Biochemist: The target is a FAS1 domain-containing protein, with this sequence: MADIVDIAVGAGSFQTLVTAVQVAGLVETLKSPGPFTVFAPNDDAFAKLPPGTIQTLVQNIPQLTRILTYHVVPGKLTRDDLAQLGTVTSVEGSSIKIDCTDGFEVKNATVVAADIIADNGVIHVIDTVILMG

The starting nanobody, numbered sequentially along its chain, is: QVQLVESGGGLVQAGGSLRLSCAASGYDLDNYTVGWFRQAPGKEREGVAAMNARDGATLYADSVKGRFTISRDKGKNTVYLQMDSLKPEDTATYYCAAFRHLRGRVEDEHWGQGTQVTVSS

Predicted structure:
């Protein structure tokens, strides 16, 4: 029915993420069968970035791609799946710590809407962009 | 291999306009994101605009948003940077670069030789 990209486009609150995914060349990857779990920053999450951060992303398109793929995990992982795993490895290759003891935290971000099911995966909406490091 | 050649630079008075071209050979910019970058003497190179050549999605640096427009001529395999309302601080060598995407990863990266833009006060 609807893949991860279709849902993000249709929601209207992921305009910055959708544009970044397009510029990074990731649309076809995220429409593939996967499955994928995506920690999707909404437009408010991008608005929290320090001044100049968007300029840095334009300066280094390979880095933009790495940041975006850090938000993507192989598998169709619900909140409960993530809580049991505790740590997951992104498509980018780095680890992401999951903490569900006081809500639902993904590294430095809080999930504000969990378990959005797509044909090819799961979306968890987060309140800030996850930074590597 | 993609080869990129910039043109259209020159000397212009403040408030003026220039249009830079980035002509690609080696086919099919549709699989590339194309960016425009600039470097002034003694400064770090900075990105000013980027475009996914297939779908036309764009990002701009805040310093040029509203003044610069990246665009593409699909028939000529060329990407343009229209620069309006130019300021002396826009003076720099301007480069285009293309980044190829395969399976969600940037596989290769190609840079042009650069074209000089000088904006006089």
């Amino acid at each position: 029915m609807a893949d991860i990209v279709d849902i993000a486009v249709g929601a209207g609150s992921f305009q910055t993420l959708v544009t970044a995914v397009q510029v990074a060349g990731l649309v076809e990857t995220l429409k593939s069968p996967g499955p994928f779990t995506v920690f999707a920053p909404n437009d408010d999450a991008f608005a929290k970035l320090p001044p100049g951060t968007i300029q840095t992303l334009v300066q280094n398109i390979p880095q933009l791609t790495r940041i975006l793929t850090y938000h993507v995990v192989p598998g169709k992982l619900t909140r409960d799946d993530l809580a049991q795993l505790g740590t997951v490895t992104s498509v980018e290759g780095s680890s992401i710590k999951i903490d569900c003891t006081d809500g639902f935290e993904v590294k430095n971000a809080t999930v504000v809407a969990a378990d959005i099911i797509a044909d090819n995966g799961v979306i968890h909406v987060i309140d800030t962009v996850i930074l590597m490091g | 291999q993609v080869q990129l050649v910039e043109s259209g630079g020159g000397l212009v008075q403040a408030g003026g306009s220039l249009r830079l071209s980035c002509a690609a050979s080696g086919y099919d910019l549709d699989n590339y994101t194309v960016g425009w970058f600039r470097q002034a003497p003694g400064k770090e190179r900075e990105g000013v605009a980027a475009m996914n050549a297939r779908d036309g999605a764009t990002l701009y640096a805040d310093s040029v948003k509203g003044r610069f427009t990246i665009s593409r001529d699909k028939g000529k395999n060329t990407v343009y940077l229209q620069m309006d309302s130019l300021k002396p601080e826009d003076t720099a060598t301007y480069y285009c670069a293309a980044f190829r995407h395969l399976r969600g990863r940037v596989e290769d990266e190609h840079w042009g030789q650069g074209t000089q833009v000088t904006v006089s006060s």

Structural biologist: Every structure and binding effect here is computed, and none is measured.

Biochemist: The first step is H to F at position 101, in the binder's CDR3. What happens?

Structural biologist: It is predicted to improve binding, and this design becomes the reference. The starting nanobody has no reliable placement on the target, whereas F101 settles against the target's A24, G25, I61 and T65. A nonpolar ring probably suits this largely hydrophobic patch better than histidine does.

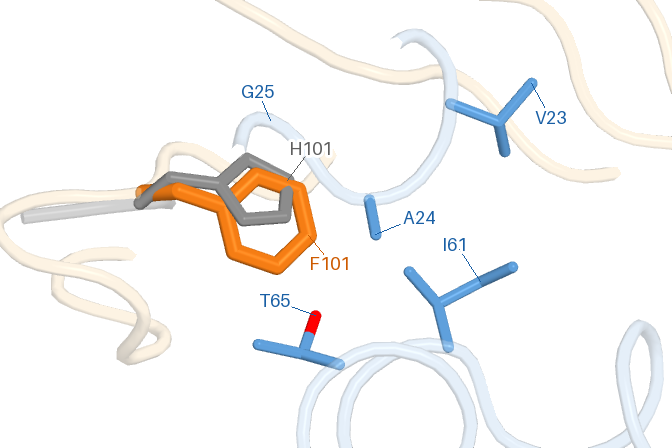
H to F at position 101 near target A24, G25, I61 and T65, with the old side chain gray, the new one orange and target residues blue. In every panel, a dashed line is a polar contact in that particular model; the text counts only contacts that most of the models share.

Biochemist: What about L to D at position 59 in CDR2, with F to M at 101 and G to L at 104 in CDR3?

Structural biologist: The modelled interface deteriorates sharply, leaving no dependable pose. In the reference, binder L59 lies against target T19 and V23, an awkward setting for a charge. The variant also loses the ring at 101 and adds bulk where binder G104 grazes target L26, T29 and T65. Any of the three could be responsible.

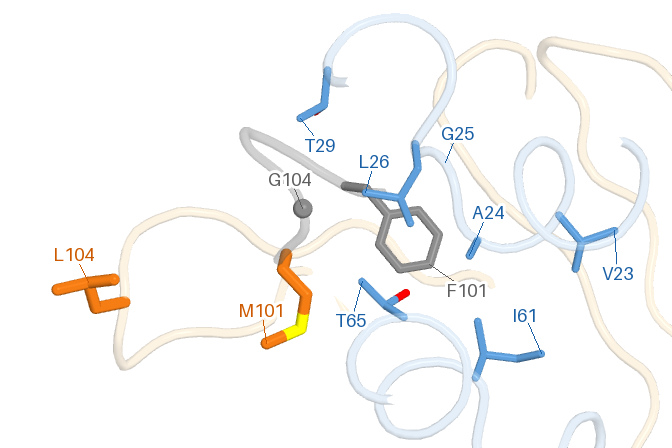
F to M at 101 and G to L at 104, overlaid on the earlier pose near target A24, G25, L26, T29, I61 and T65.

Biochemist: And N to K at position 52, in CDR2?

Structural biologist: Predicted binding is far weaker. Binder N52 rests on target Q22 and hydrogen-bonds to its backbone; with lysine, the docking becomes uncertain. The long, charged side chain probably cannot reproduce that close polar fit.

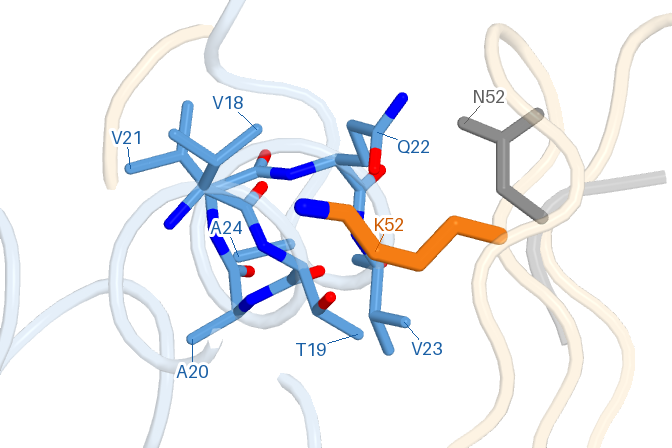
N to K at 52, overlaid on the earlier pose near target Q22 and V23.

Biochemist: How does F to P at position 99, in CDR3, fare?

Structural biologist: It is expected to hurt badly. Binder F99 covers target I61 and P62, while the proline variant finds no convincing placement. Proline removes the aromatic surface and restricts the backbone, which may reshape the loop.

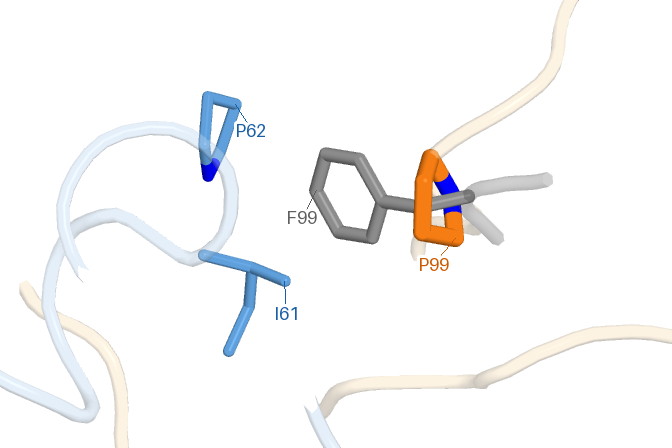
F to P at 99, overlaid on the earlier pose beside target I61 and P62.

Biochemist: Next is L to F at position 59.

Structural biologist: That is predicted to impair binding severely. Leucine's fit against target T19 and V23 gives way to an unresolved pose. Phenylalanine is also hydrophobic, so I infer that size and shape matter here.

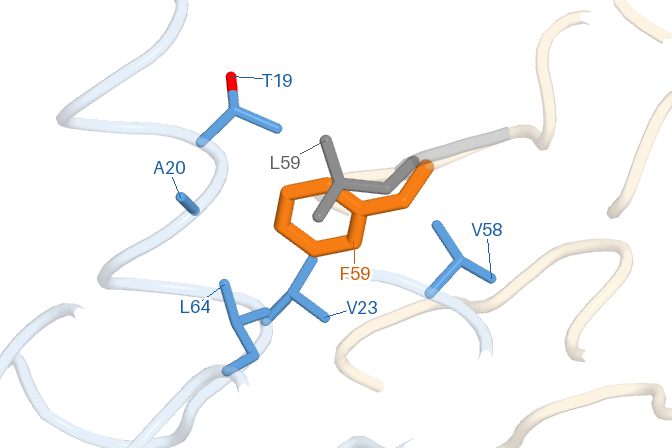
L to F at 59, overlaid on the earlier pose near target T19, V23 and V58.

Biochemist: What does T to R at position 33, in CDR1, do?

Structural biologist: Predicted binding weakens greatly. Binder T33 sits against target V23 and hydrogen-bonds to its backbone, but the arginine variant cannot be placed with confidence. So close an approach seems to need a compact side chain.

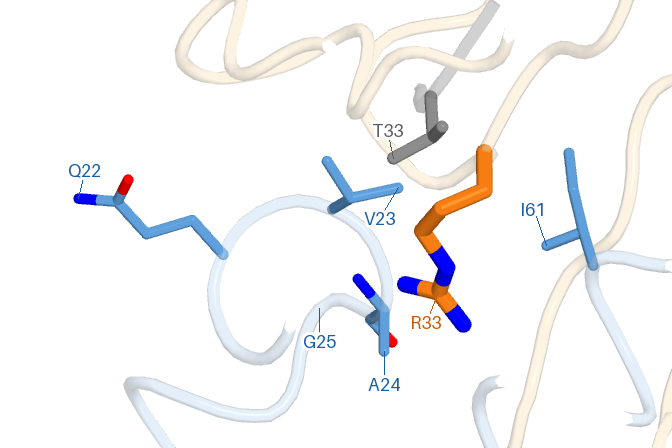
T to R at 33, with target Q22, V23 and A24.

Biochemist: Then comes D to Y at position 55, in CDR2.

Structural biologist: The modelled interface improves, making this the new reference. Aspartate touches and hydrogen-bonds to target Q22. Tyrosine still leans on Q22, but also reaches target V27 and hydrogen-bonds to E28, while binder A57 gains contact with target T19. The ring offers more packing surface, and removing a negative charge near E28 may also help.

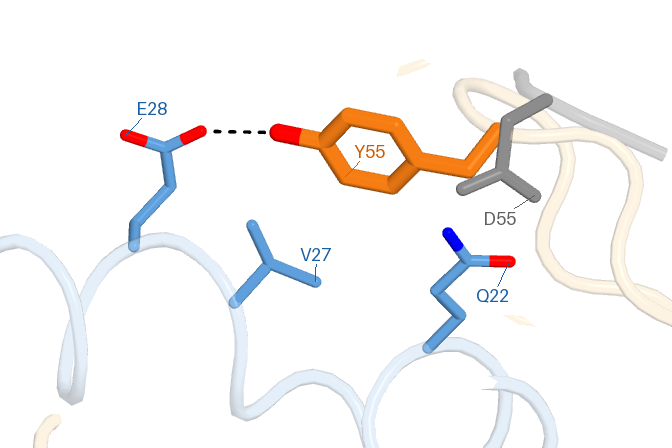
D to Y at 55, with target Q22, V27 and E28.

Biochemist: What about F to M at position 101 on its own?

Structural biologist: It is expected to hurt, so phenylalanine stays. Methionine keeps contact with target I61 and picks up P62, but loses A24, G25 and T65. A flexible chain apparently spans this patch less well than a flat ring.

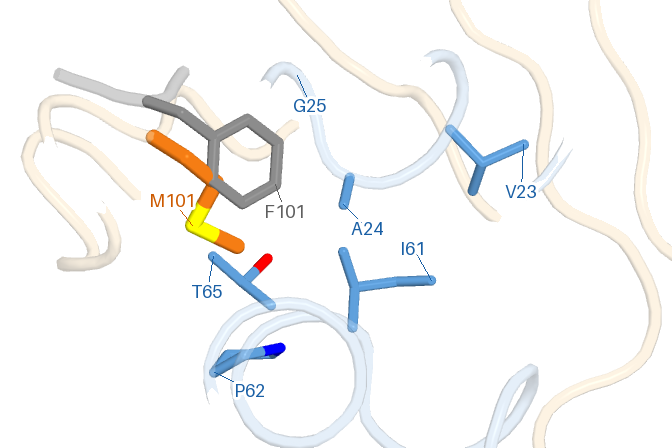
F to M at 101, with target A24, G25, I61, P62 and T65.

Biochemist: And A to G at position 57, in CDR2?

Structural biologist: Predicted binding is stronger, and the reference now carries G57. Alanine presses against target T19 and Q22, whereas glycine hydrogen-bonds to Q22 through its own backbone. Losing the methyl group may let the loop approach or turn enough to make that bond.

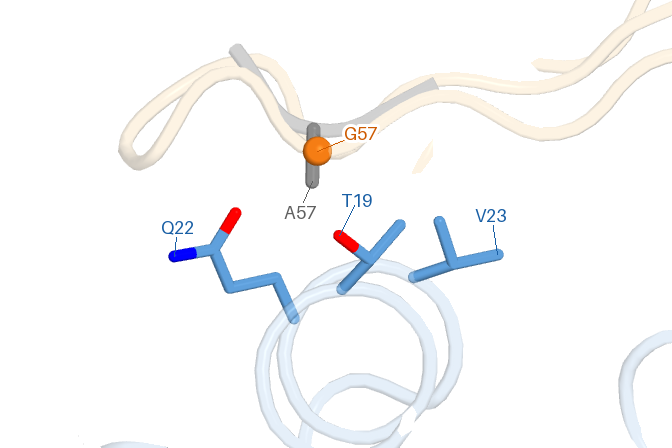
A to G at 57, with target T19, Q22 and V23.

Biochemist: How about L to F at position 29, in CDR1?

Structural biologist: Predicted binding is essentially unchanged, and the reference keeps leucine. Neither side chain makes lasting contact with the target, which probably explains the indifference.

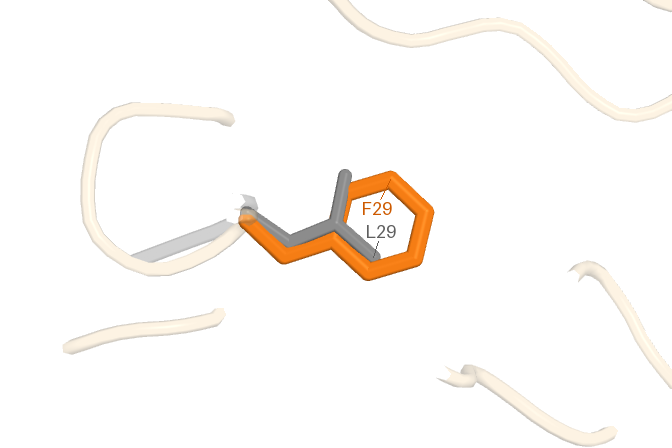
L to F at 29, with no target residue near enough to be drawn.

Biochemist: The next step combines G to F at position 56 in CDR2 with F to Y at 99 and D to E at 108 in CDR3.

Structural biologist: Together they are expected to help, and all three enter the reference. Binder F99 no longer holds a steady contact by this stage, while Y99 lies against target I61 and P62. Binder position 56 only brushes target Q22 before and after, and 108 has no persistent contact either way. The restored packing is a plausible cause, but no substitution is isolated.

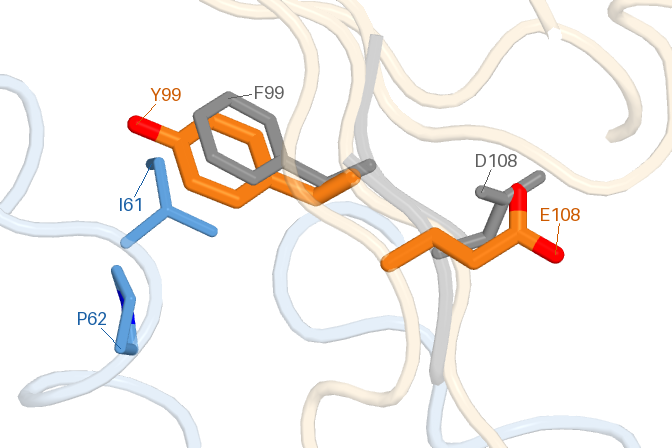
F to Y at 99 and D to E at 108, with target I61 and P62.

Biochemist: What follows from A to Y at position 50 and R to G at 54 in CDR2, plus G to Q at 104?

Structural biologist: The modelled interface deteriorates drastically, and the pose becomes unreliable. Glycine removes binder R54's salt bridge to target E28. The other substitutions enlarge small residues at the target's surface: binder A50 skims target V23, V58 and I61, and binder G104 skims target L26, T29, T65 and T69. Lost charge pairing, crowding or both could explain it.

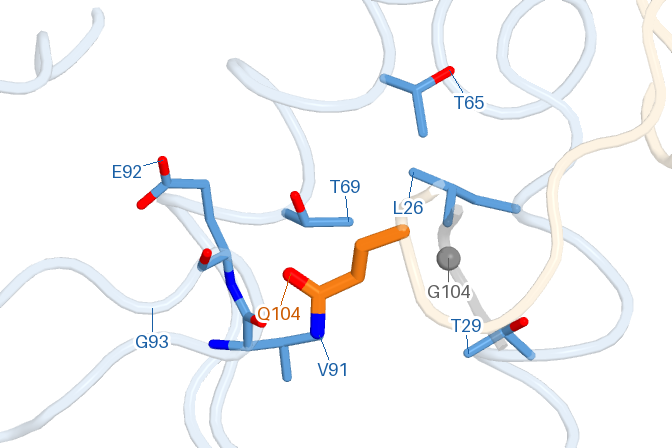
G to Q at 104, overlaid on the earlier pose near target L26, T29, T65 and T69.

Biochemist: And T to Y at position 58, in CDR2?

Structural biologist: Predicted binding is much weaker. Both residues make only glancing contact with target T19 and V23, so the contacts do not explain the loss.

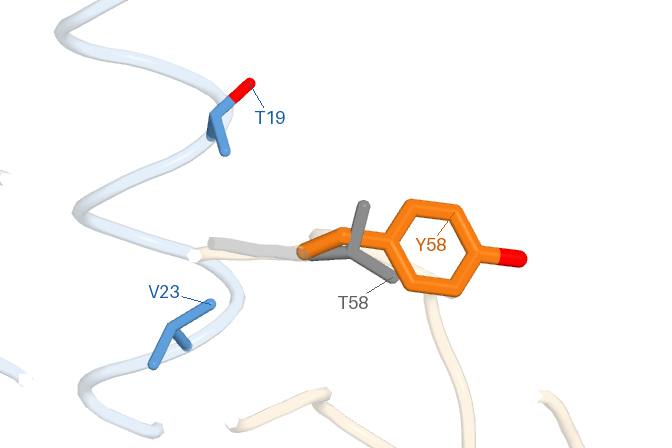
T to Y at 58, with target T19 and V23.

Biochemist: What about N to P at position 52?

Structural biologist: This is predicted to impair binding heavily. Proline packs against target Q22 and V23, and binder A50 also settles onto V23, but the hydrogen bond to the Q22 backbone disappears. Together with the lysine result, this suggests that asparagine's short polar reach matters more than extra packing.

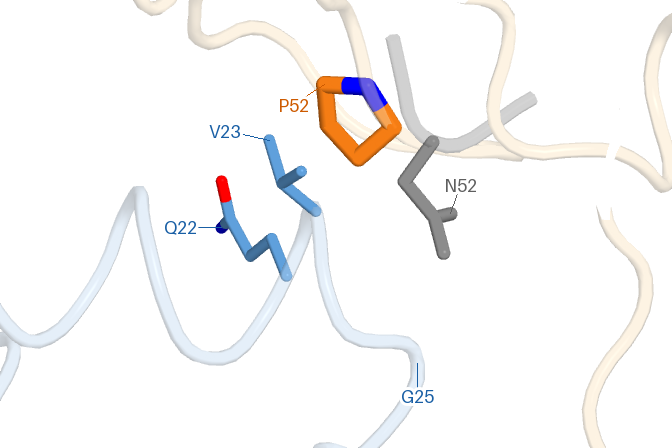
N to P at 52, with target Q22, V23 and G25.

Biochemist: How do Y to L at position 99, F to V at 101 and R to K at 103 fare together in CDR3?

Structural biologist: They are expected to hurt a great deal. Binder L99 loses tyrosine's hold on target I61 and P62, and binder V101 retains target A24 and G25 but not I61 or T65. Binder K103 makes a backbone-to-backbone hydrogen bond with target G25, where arginine only brushes target T29. Losing both rings probably outweighs that bond, though the effects cannot be separated.

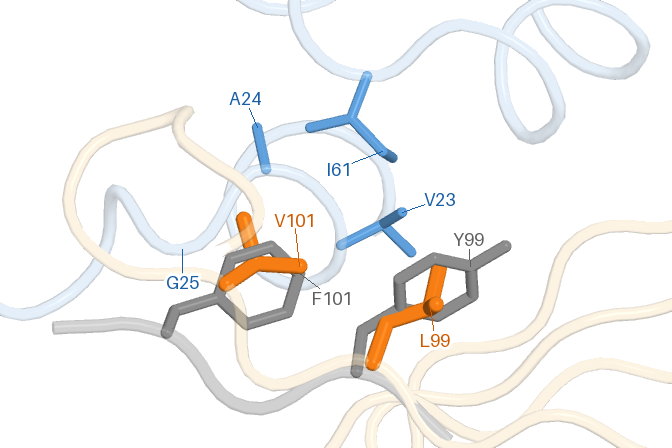
F to V at 101 and Y to L at 99, with the old binder overlaid on the new pose near target A24, G25 and I61.

Biochemist: Which design comes out best overall?

Structural biologist: The reference carrying Y55, F56, G57, Y99, F101 and E108. Its interface is confidently modelled, and its predicted binding is far stronger than the start's: QVQLVESGGGLVQAGGSLRLSCAASGYDLDNYTVGWFRQAPGKEREGVAAMNARYFGTLYADSVKGRFTISRDKGKNTVYLQMDSLKPEDTATYYCAAYRFLRGRVEEEHWGQGTQVTVSS

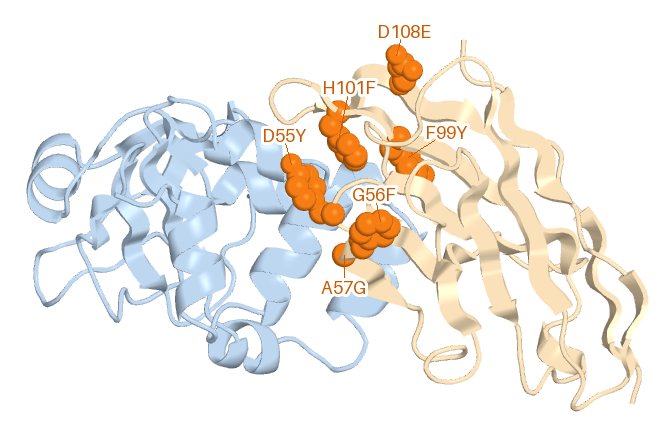
The final complex, with the target pale blue, the binder pale orange and side chains that differ from the start as orange spheres.

Biochemist: So what does this target want from a binder?

Structural biologist: The predictions favor aromatic rings in CDR3, with binder F101 across target A24, G25, I61 and T65, and binder Y99 on target I61 and P62. Along the target helix bearing Q22 and V23, they favor compact hydrogen-bonding side chains at binder 33 and 52, glycine at 57, and leucine at 59 against target T19, V23 and V58. Binder Y55 and R54 meet target E28 with a hydrogen bond and a salt bridge. Binder F37, in the framework, and V106 add packing on target Q59 and P62 respectively, though neither is varied.

The predictions disfavor long charged residues at binder 33 and 52, proline at 52 or 99, aromatics at 58 or 59, and methionine at 101. Enlarging binder 50 or 104, removing R54 or putting a charge at 59 also looks risky, but that evidence comes only from combined substitutions.